Q: The target is acyl carrier protein: MDIFEKVKQIIVDQLGVDEEEVTMETSFEDLNADSLDIVELIMALEEEFELEIPDEDAEKITTVADAVEYIKNRV

The starting antibody Fv, numbered sequentially along each chain, is: VH: EVQLVESGGGLVQPGGSLRLSCAASGFTLSDKSIHWVRQAPGKGLEWVARINTNLDIINYADSVKGRFTISADTSKNTAYLQMNSLRAEDTAVYYCARGNFGRGGRAFEYWGQGTLVTVSS VL: DIQMTQSPSSLSASVGDRVTITCRASQDTYSALAWYQQKPGKAPKLLIYSASRLQSGVPSRFSGSGSGTDFTLTISSLQPEDFATYYCQQSYFQPYTFGQGTKVEIK

A model of the two together, with the target as the first chain:
């Protein structure tokens, strides 16, 4: 499974950004995500990867790499 | 709407083999994990195995690792549990289950009716 | 493995009683805790997920509480259809583990 590609597609779908804007180094702030966008993104990641992401962990997920590493260690 | 139907249970001797099926309807099986959970007569629930073909994930409980194989045929929307080297302690009703995951956790919202496996001489 | 210990193992109660069942995990489950009801010959039915969230279609007399390692299922006013066995389940760490069950019987 390519976790980055799945995360990228979710970000593209949720935030309406172009695929080329999403790299491992990209932050959600770079994509102009507000706090509601982040909550919805976390919910979409939980759904796709069948995870529970506690709020305290979600607060630490600020970049695409953060999301990918979080998921990789818990699937 | 969502339904899971188990089949393939029966009486088998120790050391024998049996294959259980879990036919899914109302959703695409490859989109969600399918779990097997068993319950020995008069006992509690024990998680057995998980498959998610979309995530390429298969997991087993230690008690069945090396003896049981979970699989899926997405063209038939069906999961399977191949049980080999069966032992008396494998006697149970076997349920297949699906979670409704998200912020709500990995709780099992959907269960089949169960199929009884009896391992006895 | 995470051990899930329910208390009590069984109880007798009357219609209208307030019933509480506890579940203790051997380590933090990060609120990935569910409660199920099971009647003889039937599959378990999900009541509560994420420790405190009521599943759709479940009567509001059922509630869940707790965090960390200690969780409680409460039935505020027991009804005739509530006589059953109840199980807690953690689903944060594999293997996903269930409590041993609590049988609620009519007095």
């Amino acid at each position: 499974m390519d976790i980055f590609e799945k995360v990228k597609q979710i970000i593209v779908d949720q935030l309406g950004v172009d695929e080329e804007e999403v790299t491992m180094e990209t932050s959600f702030e770079d994509l102009n995500a507000d706090s509601l966008d982040i909550v919805e993104l976390i919910m979409a990641l939980e759904e796709e990867f069948e995870l529970e992401i506690p709020d305290e962990d979600a607060e630490k997920i600020t970049t695409v790499a953060d999301a990918v590493e979080y998921i990789k260690n818990r699937v | 709407e969502v339904q899971l139907v188990e089949s393939g249970g029966g009486l088998v001797q120790p050391g024998g083999s049996l294959r259980l099926s879990c036919a899914a309807s109302g959703f695409t099986l490859s989109d969600k994990s399918i779990h097997w959970v068993r319950q020995a007569p008069g006992k509690g629930l024990e998680w057995v195995a998980r498959i998610n073909t979309n995530l390429d994930i298969i997991n087993y409980a230690d008690s069945v690792k090396g003896r049981f194989t979970i699989s899926a045929d997405t063209s038939k929307n069906t999961a399977y549990l191949q049980m080999n080297s069966l032992r008396a302690e494998d006697t149970a009703v076997y349920y297949c289950a699906r979670g409704n995951f998200g912020r709500g956790g990995r709780a099992f919202e959907y269960w089949g009716q169960g199929t009884l496996v009896t391992v006895s001489s | 493995d995470i051990q899930m210990t329910q208390s009590p193992s069984s109880l007798s109660a009357s219609v209208g009683d307030r019933v509480t069942i506890t579940c203790r995990a051997s380590q933090d489950t990060y609120s990935a805790l569910a409660w199920y009801q099971q009647k003889p010959g039937k599959a378990p039915k999900l009541l509560i997920y994420s420790a405190s969230r009521l599943q759709s279609g479940v009567p509001s007399r059922f509630s869940g509480s707790g965090s960390g390692t200690d969780f409680t299922l409460t039935i505020s006013s027991l009804q005739p259809e509530d006589f059953a066995t109840y199980y807690c389940q953690q689903s944060y760490f594999q293997p996903y583990t269930f409590g041993q069950g609590t049988k609620v019987e009519i007095k």

A: All structures here are modelled, so every effect on binding is a prediction rather than a measurement.

Q: What does VH K32Y do in CDR-H1?

A: It is predicted to be very damaging. The lysine forms a salt bridge with target E47, and the variant has no reliable binding pose. Neutral tyrosine cannot replace that charge pairing, which may explain the loss.

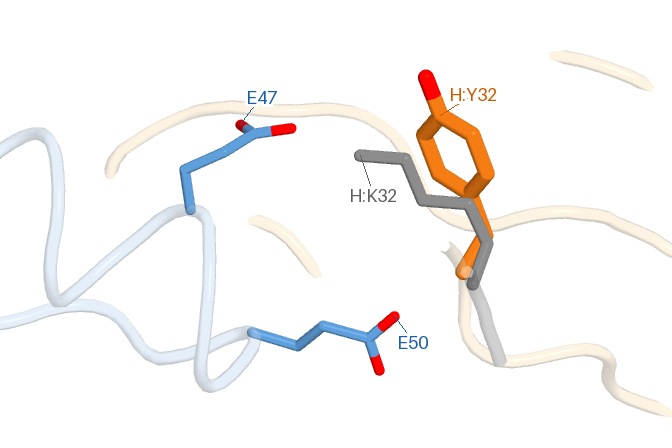
VH K32Y on the earlier pose near target E47 and E50, with the old side chain gray, the new one orange and target residues blue. Throughout, dashed lines are the polar contacts of just the one model drawn; only those that persist from model to model count as bonds in the text.

Q: And VH N54W, in CDR-H2?

A: It ranks far worse than the start. Asparagine hydrogen bonds to target K6 and E48, while tryptophan yields no dependable pose. Its large double ring may fit poorly between these charged helix residues.

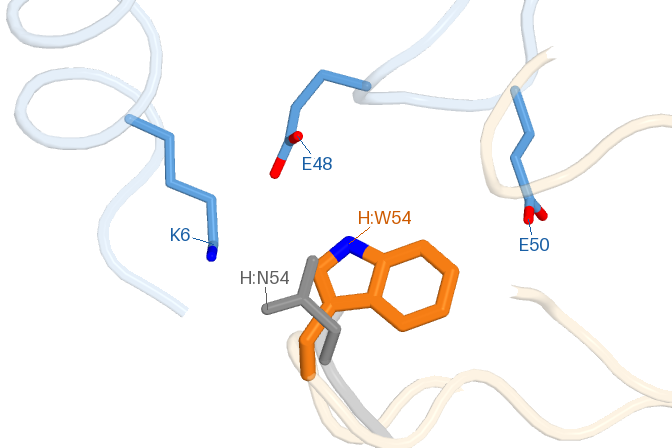
VH N54W on the earlier pose, with target K6, E48 and E50.

Q: How do VH G105R and R106T fare together in CDR-H3?

A: The pair scores above the start and is carried forward. Glycine only grazes target E52, whereas R105 lies against target E47 and E50. T106 gives up the old arginine's hydrogen bond to the target E50 backbone. VL Y30 gains target E56, while VH R103 loses target E46 and VH N54 loses its bond to target E48. Arginine may be better placed at 105 on this acidic surface, but the two effects cannot be separated here.

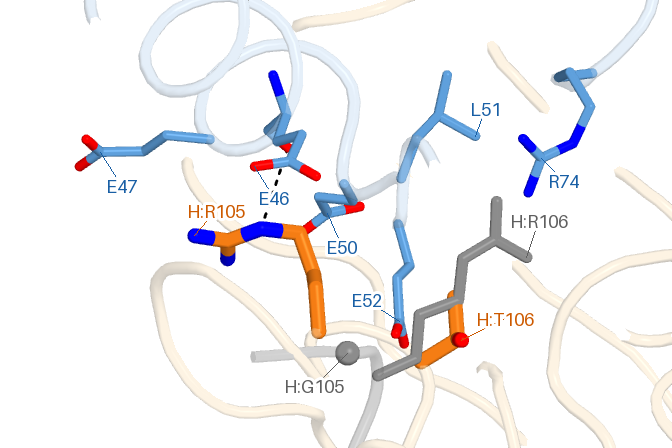
VH G105R and R106T, with target E46, E47, E50 and E52.

Q: What about VH L55W with R103S?

A: They rank far below the best design so far. L55 in CDR-H2 rests on target K6 and F49, R103 now has no stable contact, and the variant finds no convincing pose. Crowding by tryptophan is plausible, though losing a positive charge could also matter.

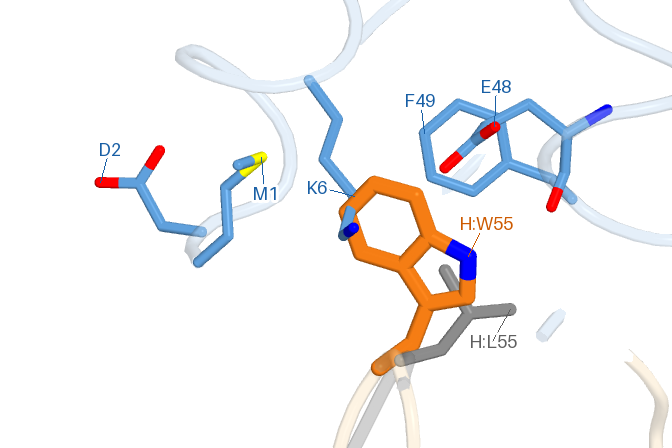
VH L55W on the earlier pose, with target M1, K6 and F49.

Q: What happens with VL Y92L in CDR-L3?

A: The mutation is predicted to be highly damaging. Tyrosine lies against target P54, D57 and R74, hydrogen bonding to D57 and, through its backbone, to R74. Leucine gives no trustworthy pose, probably because it lacks both the broad ring and the hydroxyl.

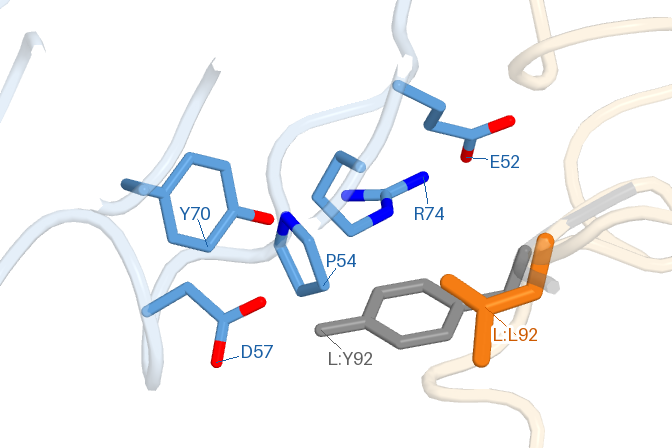
VL Y92L on the earlier pose, with target P54, D57 and R74.

Q: And VL A32V, in CDR-L1?

A: It is predicted to be advantageous and joins the best design so far. Both residues touch target E52, but valine may fill the space more snugly. VH R105 also gains a salt bridge with target E46 and a hydrogen bond to the target L51 backbone, so the benefit may be partly indirect.

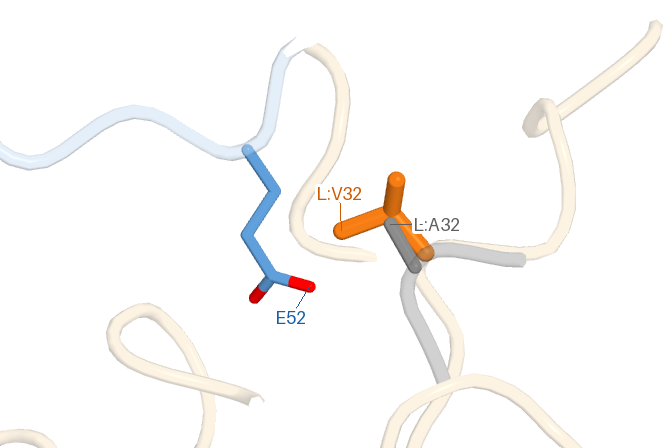
VL A32V beside target E52.

Q: What does VH D56Y change in CDR-H2?

A: It is predicted to be tolerated, ranking about level, and is not kept. Either side chain merely brushes target M1, so this position seems to contribute little.

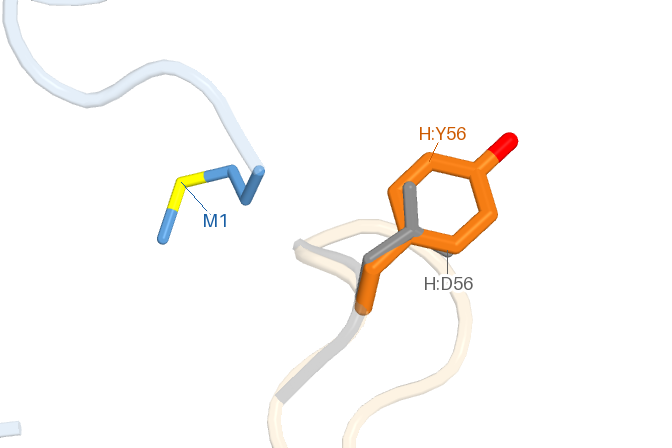
VH D56Y beside target M1.

Q: And VH L55P, next door?

A: It scores far below the best design so far. Leucine covers target M1, K6, E48 and F49, while proline retains only K6 and F49. VH N52 loses its bond to target E50, and VH I57 and R105 lose packing, despite new contacts from VH D56 and VL Q94. Proline's short, constrained ring probably reshapes the loop.

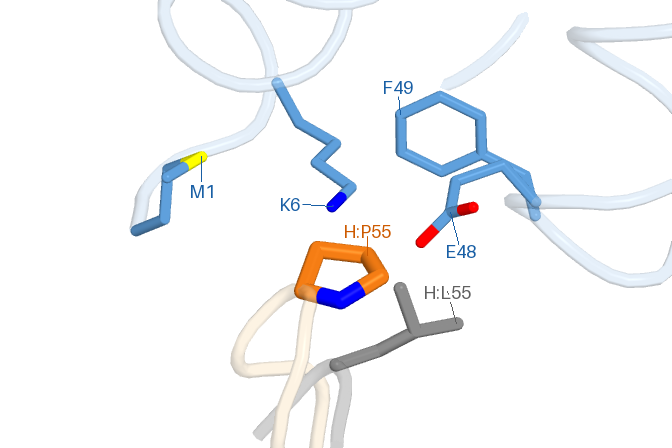
VH L55P, with target M1, K6, E48 and F49.

Q: How about VH D31Y with T106V?

A: The combination ranks worse. Position 31 in CDR-H1 hardly reaches target E50 either way. T106 by now packs against target L51 and E52 and hydrogen bonds to E52, but valine keeps only the L51 contact. VH R105 loses its hydrogen bonds to those residues too. The missing hydroxyl is the likelier cause, though it is not tested alone.

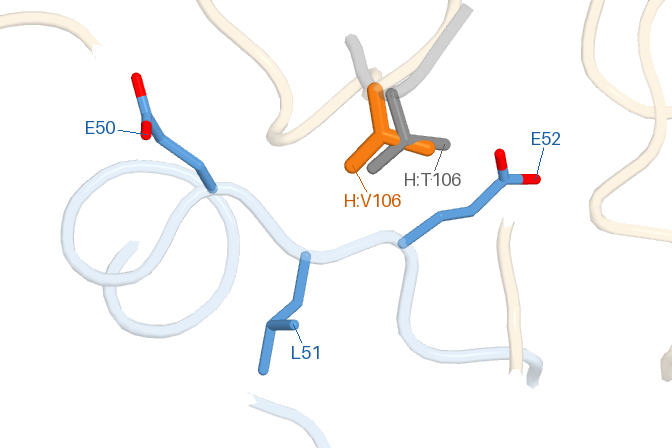
VH T106V, with target E50, L51 and E52.

Q: What comes of VL R53S and Q94F?

A: Together they rank better, and both are kept. Position 53 in CDR-L2 has no lasting contact before or after. In CDR-L3, glutamine only skims target R74 and V75, whereas phenylalanine packs against V75. That hydrophobic contact may outweigh the lost salt bridge between VH R50 and target E50, although serine could contribute.

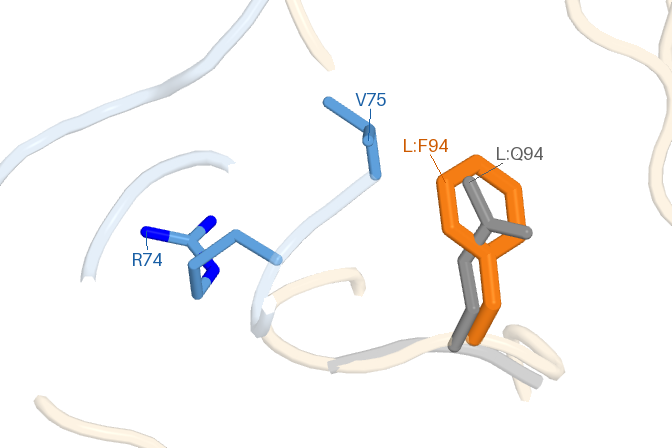
VL Q94F, with target R74 and V75.

Q: What about VH N54Y?

A: It scores about the same and is left out. Asparagine now scarcely meets target K6 and E48. Tyrosine packs against and hydrogen bonds to E48, but VH R105 loses its backbone bond to target E52, perhaps cancelling the gain. Unlike tryptophan in the starting design, this ring is accommodated.

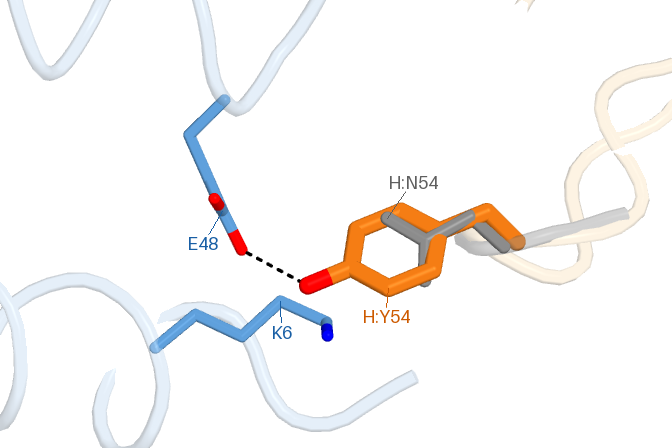
VH N54Y, with target K6 and E48.

Q: And VH R105F with VL V32F?

A: These are predicted to be severely damaging. R105 lies along target E46, E47, E50 and L51, and V32 touches target E52. The variant binds in a different modelled pose, with both phenylalanines at target R74. Lost charge, added bulk or both could be responsible.

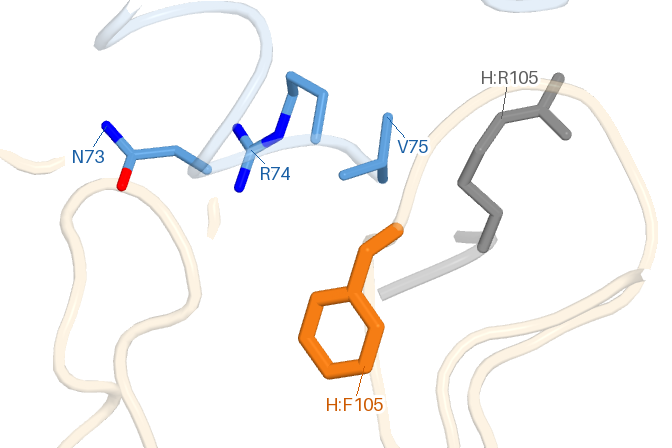
VH R105F with the old binder laid onto the new pose, near target N73, R74 and V75.

Q: What does VL Y30G do in CDR-L1?

A: It scores above the best design so far and is carried forward. Tyrosine rests on target P54 and E56, while glycine barely reaches P54. However, VL V32 now packs against P54, VL Y92 trades its backbone bond to target R74 for a side-chain one, and VH R50 regains its salt bridge with target E50. Removing the ring may let its neighbors settle closer.

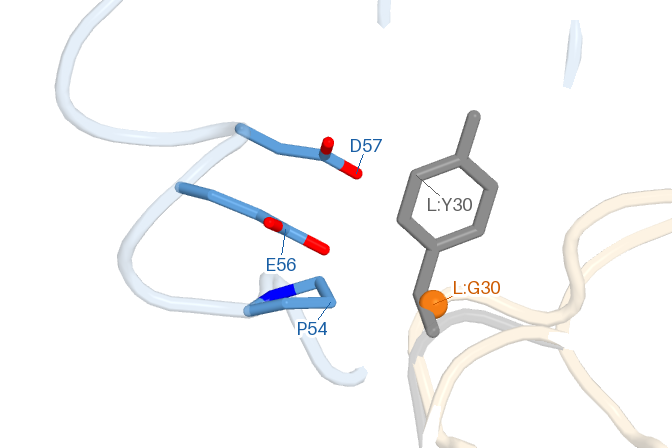
VL Y30G, with target P54, E56 and D57.

Q: How do VL Y92L and F94V fare?

A: They rank worse. Leucine keeps target P54 but loses tyrosine's packing and hydrogen bonds at D57 and R74, and valine loses target V75. VL F93 also leaves target N73, and VH R105 loses its bond to target E52, though VH K32 gains a salt bridge with target E50. The smaller side chains apparently leave the target's C-terminal end poorly covered.

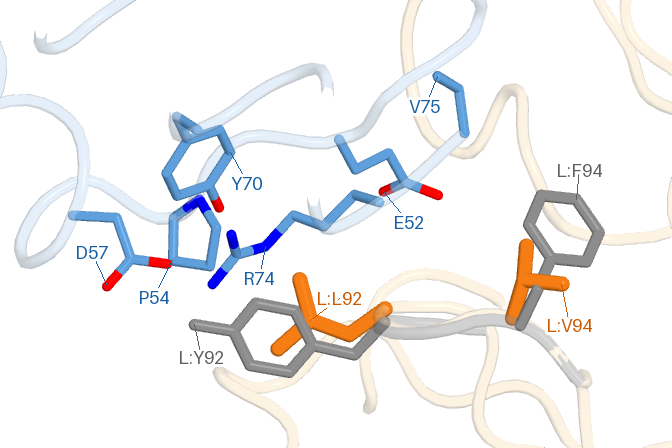
VL Y92L and F94V, with target P54, D57, R74 and V75.

Q: What about VH R105G?

A: Restoring glycine is predicted to be very damaging. Arginine packs along target E46, E50 and L51, forms a salt bridge with E46, and hydrogen bonds to the L51 backbone and to E52. Without it, no credible pose emerges, suggesting that the interface now depends on this side chain.

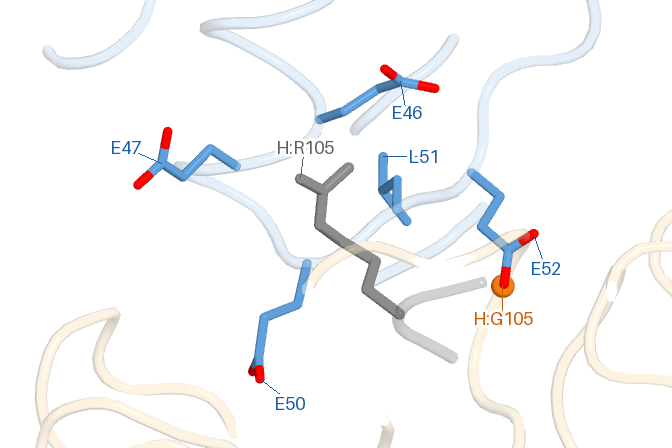
VH R105G on the earlier pose, with target E46, E50, L51 and E52.

Q: And VH L55M with VL Y92K?

A: This variant scores below the best design so far. Methionine keeps target M1 and F49 but loses K6. Lysine replaces tyrosine's contacts with a salt bridge to target D57, yet sits near the positive target R74, where repulsion may offset it. VH K32 also pairs with target E50. Either mutation could account for the decline.

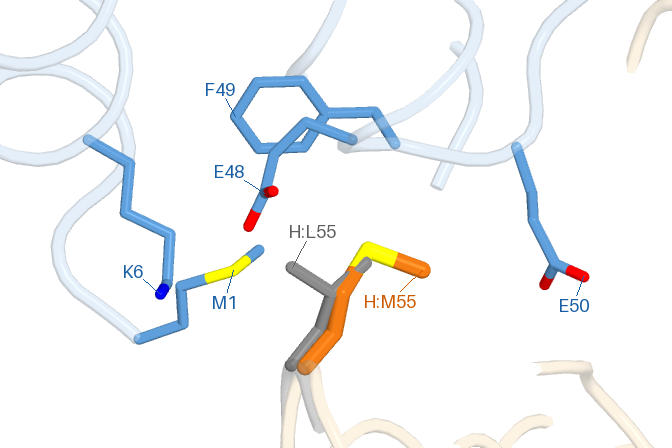
VH L55M, with target M1, K6 and F49.

Q: What happens with VH R105S?

A: It ranks far worse. Arginine's contacts with target E46, E50, L51 and E52 disappear as the pose changes, and serine instead makes a backbone-to-backbone hydrogen bond with target R74. A small polar group seems unable to replace arginine's reach and charge.

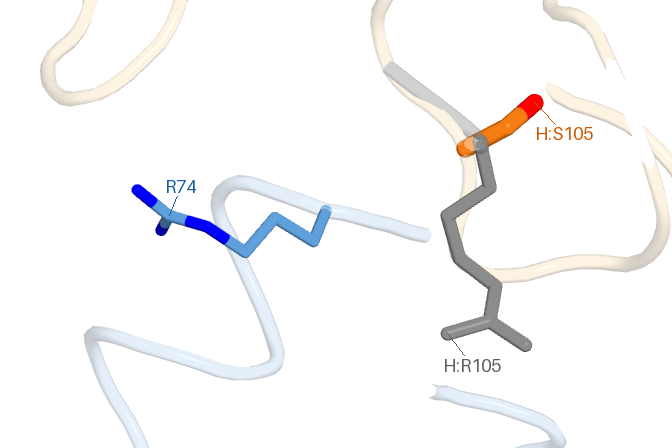
VH R105S with the old binder laid onto the new pose, near target R74.

Q: Which design is best overall?

A: It carries VH G105R and R106T with VL Y30G, A32V, R53S and Q94F, and ranks far better than the start, with a confidently predicted interface: VH: EVQLVESGGGLVQPGGSLRLSCAASGFTLSDKSIHWVRQAPGKGLEWVARINTNLDIINYADSVKGRFTISADTSKNTAYLQMNSLRAEDTAVYYCARGNFGRGRTAFEYWGQGTLVTVSS VL: DIQMTQSPSSLSASVGDRVTITCRASQDTGSVLAWYQQKPGKAPKLLIYSASSLQSGVPSRFSGSGSGTDFTLTISSLQPEDFATYYCQQSYFFPYTFGQGTKVEIK

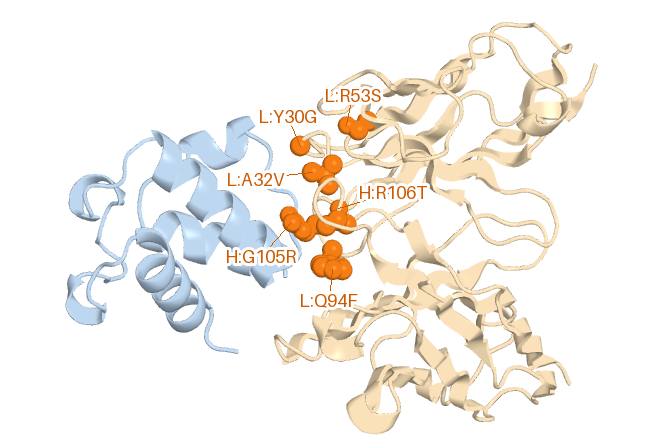
The final complex, with the target pale blue, the binder pale orange and side chains that differ from the start as orange spheres.

Q: What does this target want from a binder?

A: The predictions favor positive and hydrogen-bonding groups along the target's acidic stretch from E46 to E52. VH R105 reaches target E46, VH S33, R50 and N52 engage target E50, and VH T106 and VL S50 bond to target E52.

Around that center, they favor well-fitted packing: leucine at VH 55 against target M1, K6 and F49, valine at VL 32 against target E52 and P54, and glycine at VL 30. Tyrosine at VL 92 suits both the negative target D57 and the positive R74, and phenylalanine at VL 94 appears to suit target V75.

They disfavor replacing VH R105 or VL Y92, proline at VH 55 and, at least in the starting design, tyrosine at VH 32 or tryptophan at VH 54. Tryptophan at VH 55, valine at VH 106 and phenylalanine at VL 32 also look unfavorable, though each appears only alongside another mutation.